A methionine sits beside a proline on a loop of bacterial small ribosomal subunit protein bS16, the target here. Around it, the site takes in basic loops, strands bearing tyrosines, and a helix with leucines among its polar residues.

Target sequence: MAVTLRLARHGQKKRPFYRIVAADKSCRRDGRFLEIVGTYNPMVDPADVTLKEDRVKHWIDRGATTSELVRSLIRKKIPGYLESIEEKRRSKIQLLRKKRKERAASR

Starting design, an 85-residue helical minibinder: GERERIKRAIYERFFFWYLAYNEMYEIAEEDPDRGSERGREELEALREFREFKEREFRRQLREYGISYEELKREVRRYAREMRRR

Co-folded model of the target and the binder:
Amino acid sequence: MAVTLRLARHGQKKRPFYRIVAADKSCRRDGRFLEIVGTYNPMVDPADVTLKEDRVKHWIDRGATTSELVRSLIRKKIPGYLESIEEKRRSKIQLLRKKRKERAASR
Amino acid sequence: GERERIKRAIYERFFFWYLAYNEMYEIAEEDPDRGSERGREELEALREFREFKEREFRRQLREYGISYEELKREVRRYAREMRRR
């Protein structure tokens, strides 16, 4: 199951109000989702955003992807979190490349 | 200065609005009911929302002397920074 964090429609037709949800990436966007992890109100400026930080981190730590909007919101509202995950990933890649280079040089 | 800080805030708000609008449009377009009266009303509401936001941004661009090319360039720069963070 591939999970993504994205907007989901909520509220009335003429007053767009959105949830931020964890949903199966393969499901249609017909309102089915696994968990609500925030809200997004675009009717004010700047937009009013809530995130349940512990639930967002739960899904991201387990490999969930995000829409570009949600990723950008996480970077703004939970500063440092995605950067730390990317840094860990980058450091692991560099370590593996170093080990490969060292094995090649020892031949 | 204060003028440059305000310009940067305009670029940031435009960046988030653009991402939000694109995702809202995708939701409405992928809705199985998009051809129904309900679906048409949702797309119409999104179009009205886009037009409102575009008028608001156009006024801000005029007030601060921001060309459309400058807006595009600076929003793309902001987007690259957000992707790297």
């Amino acid at each position: 199951m591939a999970v993504t964090l994205r907007l989901a429609r909520h509220g009335q037709k003429k007053r767009p109000f959105y949830r931020i949800v964890a949903a199966d990436k393969s499901c249609r966007r017909d309102g089915r989702f696994l968990e609500i992890v925030g809200t997004y109100n675009p009717m004010v400026d700047p937009a009013d955003v809530t995130l349940k930080e512990d639930r967002v981190k739960h899904w991201i730590d387990r490999g969930a992807t995000t829409s570009e909007l949600v990723r950008s919101l996480i970077r703004k509202k939970i500063p440092g979190y995605l950067e730390s995950i990317e840094e860990k990933r980058r450091s692991k890649i560099q370590l593996l490349r170093k080990k490969r280079k060292e094995r090649a040089a020892s031949r | 200065g204060e003028r440059e800080r305000i310009k940067r805030a305009i670029y940031e708000r435009f960046f988030f609005w653009y991402l939000a609008y694109n995702e809202m449009y995708e939701i409405a377009e992928e809705d199985p009911d998009r051809g129904s009266e309900r679906g048409r009303e949702e797309l119409e509401a999104l179009r009205e929302f886009r037009e409102f936001k575009e008028r608001e941004f156009r006024r801000q661009l005029r007030e601060y002397g921001i060309s459309y090319e400058e807006l595009k360039r600076e929003v793309r720069r902001y987007a690259r920074e957000m992707r790297r963070r």

All structures and binding effects here are computed, and none has been tested by experiment. Each mutant carries one substitution in the binder and is compared with the parent, the best design so far. The parent stays the same unless a replacement is stated.

## Mutant 1: Phe16

How would you classify phenylalanine 16 to tyrosine: enhancing, neutral or detrimental to affinity?

Prediction: Detrimental. Phe16, in the binder's first helix, lies against target Ser72, Leu73 and Lys76. Tyrosine keeps these contacts and adds a hydrogen bond to the Ser72 backbone, while binder Arg85 loses its backbone hydrogen bond to target Arg75. The hydroxyl may cost more to accommodate than its bond repays.

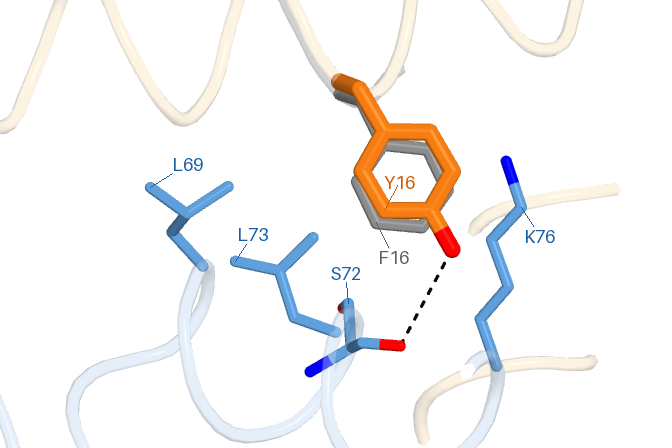
Phenylalanine 16 to tyrosine near target Ser72, Leu73 and Lys76, with the old side chain gray, the new one orange and target residues blue. In every panel, a dashed line is a polar contact in that particular model; the description keeps to bonds found in a majority of the models.

## Mutant 2: Ile27

What affinity change is expected for isoleucine 27 to threonine?

Prediction: None to speak of. Ile27, late in the first helix, rests on target Leu7 and Arg29, whereas the smaller threonine only grazes Arg29. New salt bridges, from binder Asp31 to target Arg9 and binder Lys53 to target Asp45, may offset the lost packing.

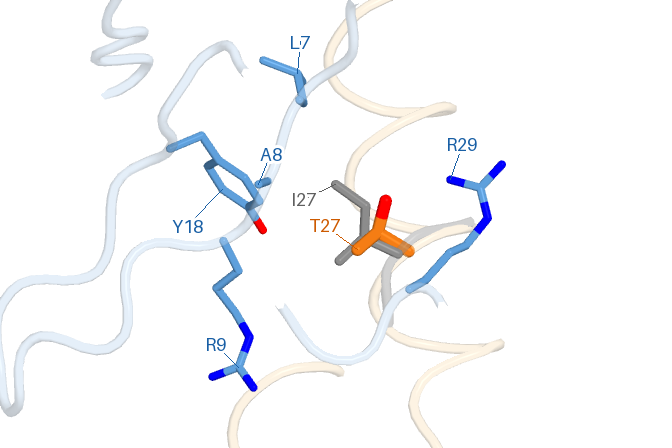
Isoleucine 27 to threonine near target Leu7 and Arg29.

## Mutant 3: Glu23

Where does glutamate 23 to aspartate belong: stronger binder, weaker binder or no change?

Prediction: No change. From the first helix, Glu23 hydrogen-bonds to target Ser67 and the backbone of target Leu7. The shorter aspartate gives up the backbone bond but still touches Leu7 and bonds to Ser67, which appears sufficient.

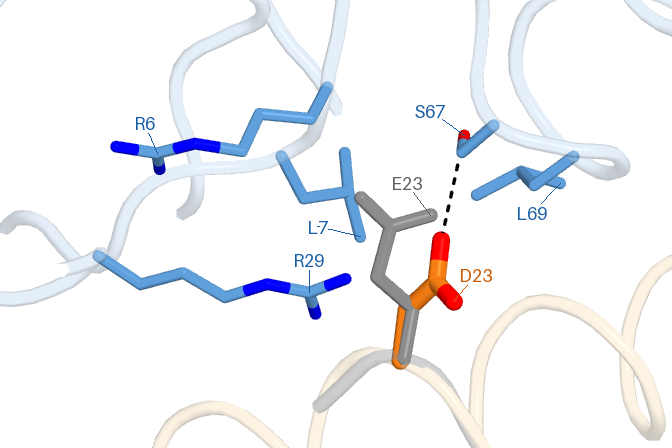
Glutamate 23 to aspartate near target Leu7 and Ser67.

## Mutant 4: Leu46

Does leucine 46 to valine make the binder bind better?

Prediction: No, binding stays about the same. Leu46, in the second helix, only brushes target Tyr18, and valine makes no lasting contact. There seems little to lose by shortening it.

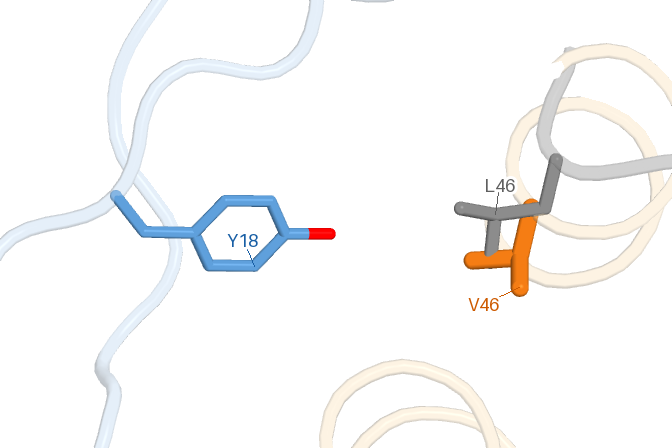
Leucine 46 to valine near target Tyr18.

## Mutant 5: Glu30

Is glutamate 30 to tyrosine a gain-of-affinity substitution?

Prediction: No, affinity is essentially unchanged. Glu30 ends the first helix and forms a salt bridge with target Arg29, which tyrosine only skims. Binder Arg85 also loses its bond to target Arg75. The bridge may be worth little because water competes for both charges.

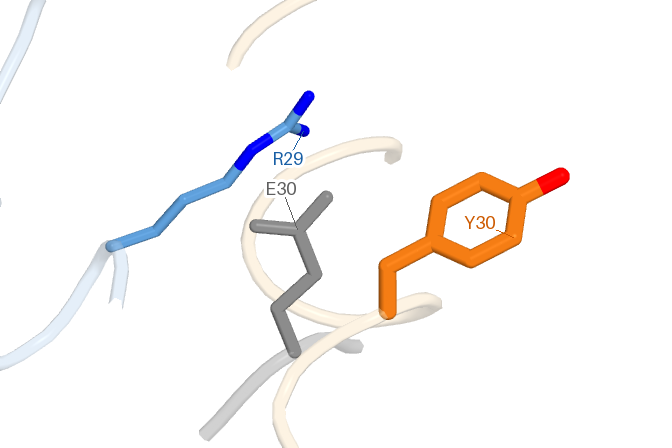
Glutamate 30 to tyrosine near target Arg29.

## Mutant 6: Met82

Is methionine 82 to glutamine enhancing, neutral or detrimental?

Prediction: Neutral. Met82, in the third helix, leans on target Ser72 and makes a backbone hydrogen bond with target Arg75. Glutamine loses the packing but keeps the bond, suggesting that this side chain contributes little.

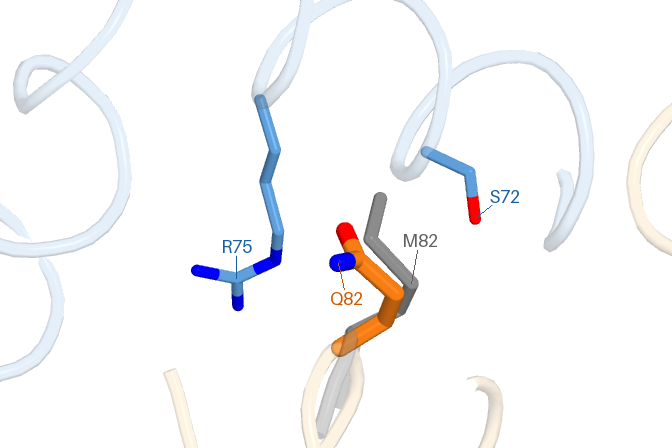
Methionine 82 to glutamine near target Ser72 and Arg75.

## Mutant 7: Ala20

How is affinity expected to change with alanine 20 to glutamine?

Prediction: A large decrease. Ala20, midway along the first helix, fits against target Tyr40 and Leu69. Glutamine touches both and hydrogen-bonds to Tyr40, but binder Phe15 and Met82 lose contact with target Ser72. A long polar side chain probably crowds this spot and shifts the binder.

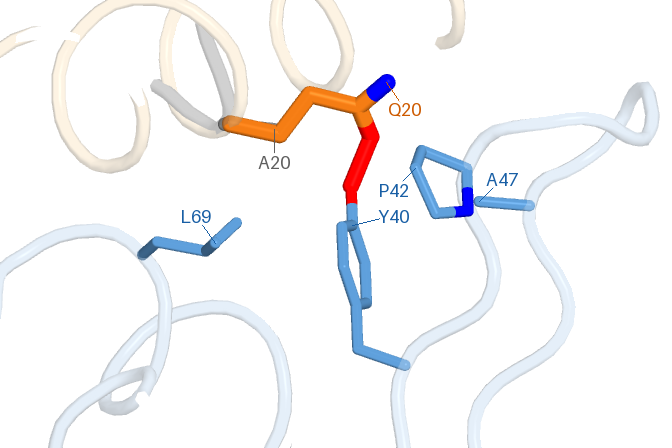
Alanine 20 to glutamine near target Tyr40 and Leu69.

## Mutant 8: Leu19

Which bin fits leucine 19 to asparagine: stronger, weaker or no change?

Prediction: A much weaker binder. Leu19, in the first helix, covers target Glu68 and Leu69. Asparagine touches the same residues, and salt bridges even appear elsewhere, so the pattern of contacts does not explain the drop. Likely costs are a polar amide against Leu69 and asparagine's poor fit in helices.

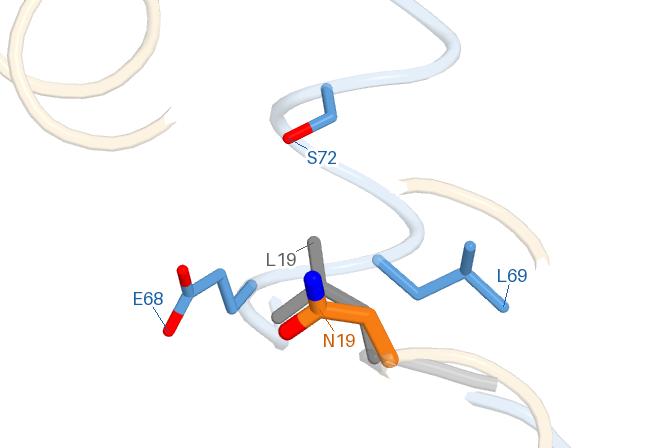
Leucine 19 to asparagine near target Glu68 and Leu69.

## Mutant 9: Phe15

Quick question: does phenylalanine 15 to leucine improve binding?

Prediction: No, it binds worse. The Phe15 ring extends from the first helix to target Ser72. Leucine makes no persistent target contact, and binder Arg85 loses its bond to target Arg75. The ring's reach seems to matter.

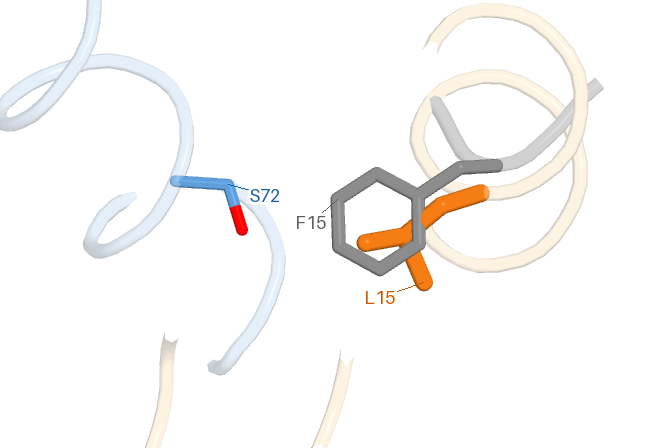
Phenylalanine 15 to leucine near target Ser72.

## Mutant 10: Arg38

Does arginine 38 to glutamate bring a gain in affinity?

Prediction: Yes, affinity improves. Arg38, in the second helix, has no stable target contact, and glutamate only just reaches target Lys13. However, binder Asp31 gains salt bridges to target Arg9 and Lys13, and binder Ile27 now meets Arg9. Reversing the charge plausibly lets this basic patch settle closer. This mutant becomes the parent.

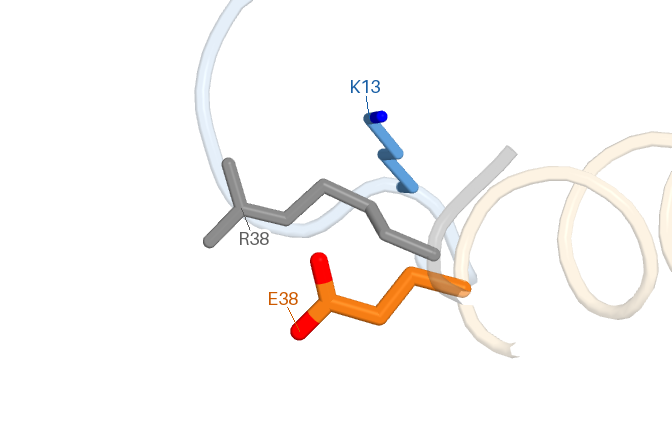
Arginine 38 to glutamate near target Lys13.

## Mutant 11: Arg84

How would you classify arginine 84 to lysine: enhancing, neutral or detrimental?

Prediction: Neutral. Arg84, in the binder's tail, holds no regular contact with the target, and lysine merely brushes target Arg75. The charge is conserved, and the position appears peripheral.

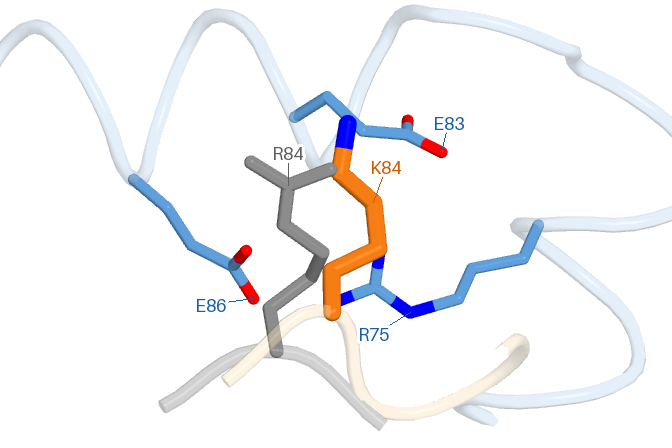
Arginine 84 to lysine near target Arg75.

## Mutant 12: Leu19

What affinity change is expected for leucine 19 to isoleucine?

Prediction: None to speak of. Isoleucine covers target Glu68 and Leu69 as leucine does. Together with the asparagine mutant, this suggests that hydrophobic character matters more here than exact branching.

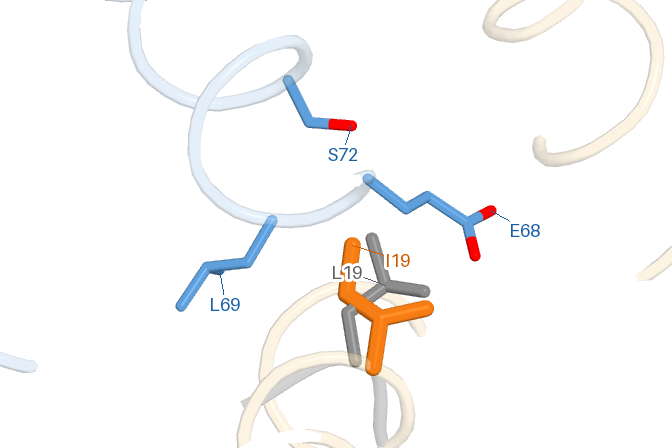
Leucine 19 to isoleucine near target Glu68 and Leu69.

## Mutant 13: Phe16

Where does phenylalanine 16 to valine belong: stronger binder, weaker binder or no change?

Prediction: Weaker binder. Phenylalanine's packing against target Ser72, Leu73 and Lys76 gives way to glancing contacts with Leu69, Ser72 and Leu73. Binder Phe15 and Met82 also slip off Ser72. Valine may be too short to seat this region, and its branching near the backbone suits helices poorly.

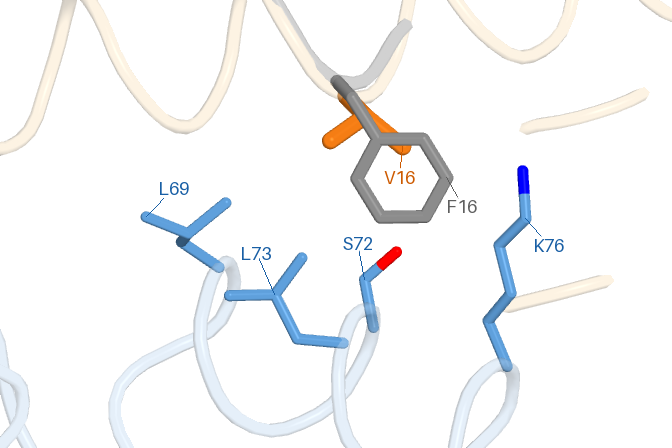
Phenylalanine 16 to valine near target Leu69, Ser72, Leu73 and Lys76.

## Mutant 14: Ile27

Does isoleucine 27 to tyrosine make the binder bind better?

Prediction: No, it binds worse. In this parent, Ile27 nestles among target Leu7, Arg9, Tyr18 and Arg29. Tyrosine keeps only Arg29, and binder Asp31 loses its bridges to target Arg9 and Lys13. Since threonine is tolerated in the earlier parent, excess bulk is the likely problem.

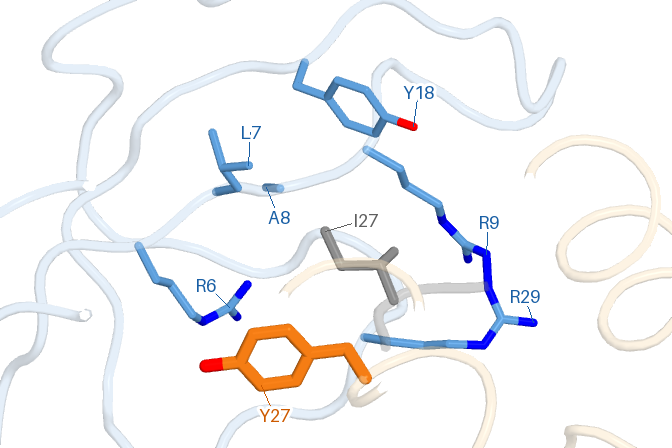
Isoleucine 27 to tyrosine near target Leu7, Arg9, Tyr18 and Arg29.

## Mutant 15: Ala28

Is alanine 28 to methionine a gain-of-affinity substitution?

Prediction: No, it reduces affinity. Both residues make only light contact with target Arg9 from the first helix. With methionine, binder Glu42 loses its packing against Arg9, and binder Lys53 its salt bridge to target Asp45. The larger side chain may disturb how the second helix sits.

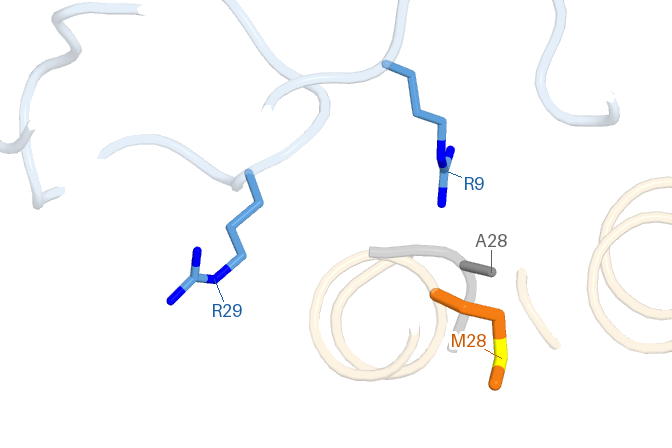
Alanine 28 to methionine near target Arg9.

## Mutant 16: Glu42

Is glutamate 42 to tryptophan enhancing, neutral or detrimental?

Prediction: Neutral. Glu42, in the second helix, lies against target Arg9 and Lys13 and forms a salt bridge with Arg9. Tryptophan loses the bridge but touches both and reaches target Pro16. Binder Glu41 takes over from Asp31 in pairing with Lys13. Added packing seems to balance the lost charge.

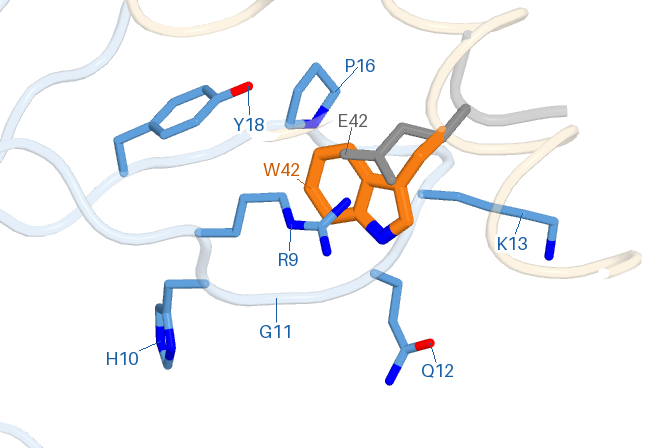
Glutamate 42 to tryptophan near target Arg9, Lys13 and Pro16.

## Mutant 17: Phe49

How is affinity expected to change with phenylalanine 49 to leucine?

Prediction: An increase. Phe49, in the second helix, rests on target Pro42 and Met43. Leucine keeps both and adds target Pro16. Binder Ala45 now meets target Lys14 and Pro16, and binder Glu42 bridges to target Lys13, although binder Ile27 and Asp31 let go of target Arg9. The smaller side chain probably lets the helix lie closer to the Pro16 loop. This mutant becomes the parent.

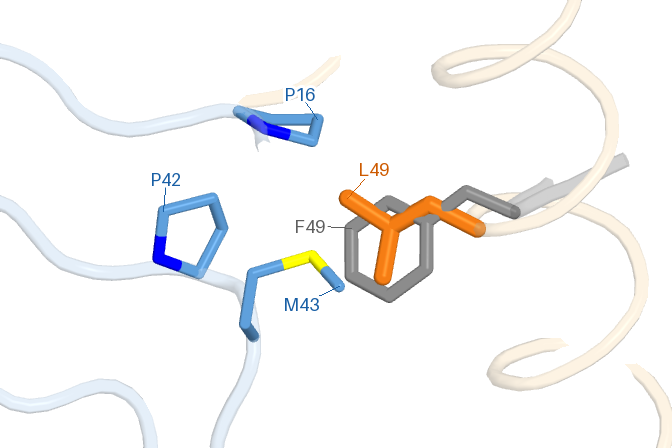
Phenylalanine 49 to leucine near target Pro16, Pro42 and Met43.

## Mutant 18: Asp31

Which bin fits aspartate 31 to asparagine: stronger, weaker or no change?

Prediction: No change. Asp31, in the loop after the first helix, forms a salt bridge with target Lys13. Asparagine only grazes target Lys13 and Asp30. The bridge appears dispensable, perhaps because binder Glu42 also pairs with Lys13.

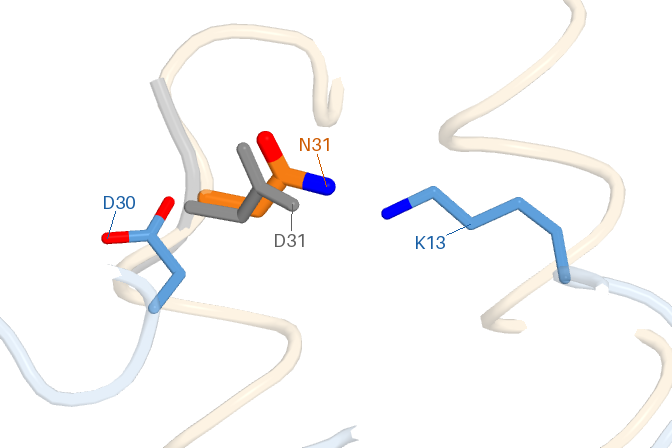
Aspartate 31 to asparagine near target Lys13 and Asp30.

## Mutant 19: Phe16

Quick question: does phenylalanine 16 to leucine improve binding?

Prediction: No, binding stays about the same. Leucine trades the ring's packing against target Ser72, Leu73 and Lys76 for light contact with Leu69, Ser72 and Lys76. Unlike valine, it leaves binder Phe15 and Met82 on Ser72, so its extra length may be enough, though the parents differ.

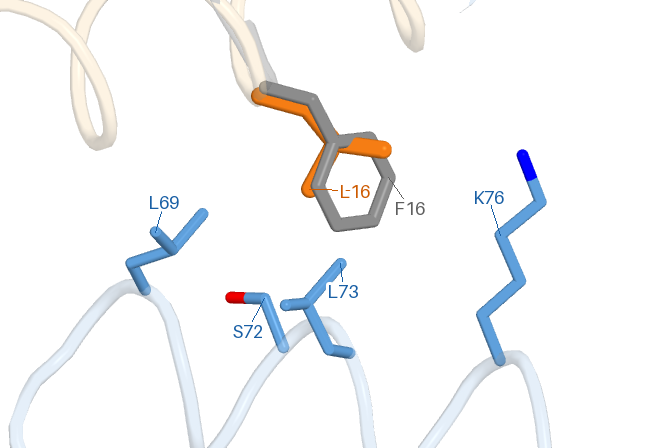
Phenylalanine 16 to leucine near target Leu69, Ser72, Leu73 and Lys76.

## What the predictions favor

The best design is mutant 17, which combines arginine 38 to glutamate with phenylalanine 49 to leucine. It is predicted to bind far better than the starting design, with a confidently modeled interface.

Final sequence: GERERIKRAIYERFFFWYLAYNEMYEIAEEDPDRGSEEGREELEALRELREFKEREFRRQLREYGISYEELKREVRRYAREMRRR

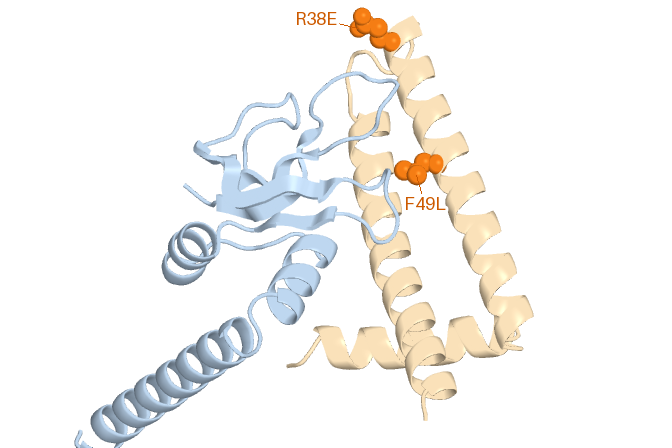
The final complex, with the target pale blue, the binder pale orange and the side chains at binder positions 38 and 49 as orange spheres.

The predictions favor a closely fitted, largely nonpolar face on the binder's first helix. They prefer phenylalanine at 15 against target Ser72, phenylalanine or leucine at 16 beside it, leucine or isoleucine at 19 over target Leu69, and the small alanine at 20 against target Tyr40. Either acidic residue serves at 23 to bond with target Ser67, and compact side chains suit 27 and 28.

On the second helix, they favor leucine at 49 among target Pro16, Pro42 and Met43, and glutamate over arginine at 38, near the basic patch of target Arg9 and Lys13. Individual salt bridges from binder positions 30, 31 and 42 appear replaceable.

The changes to avoid are added bulk at 20, 27 or 28, polar groups at 16, 19 or 20, and shrinking to leucine at 15 or valine at 16. In these models, a new hydrogen bond does not make up for a poorer fit.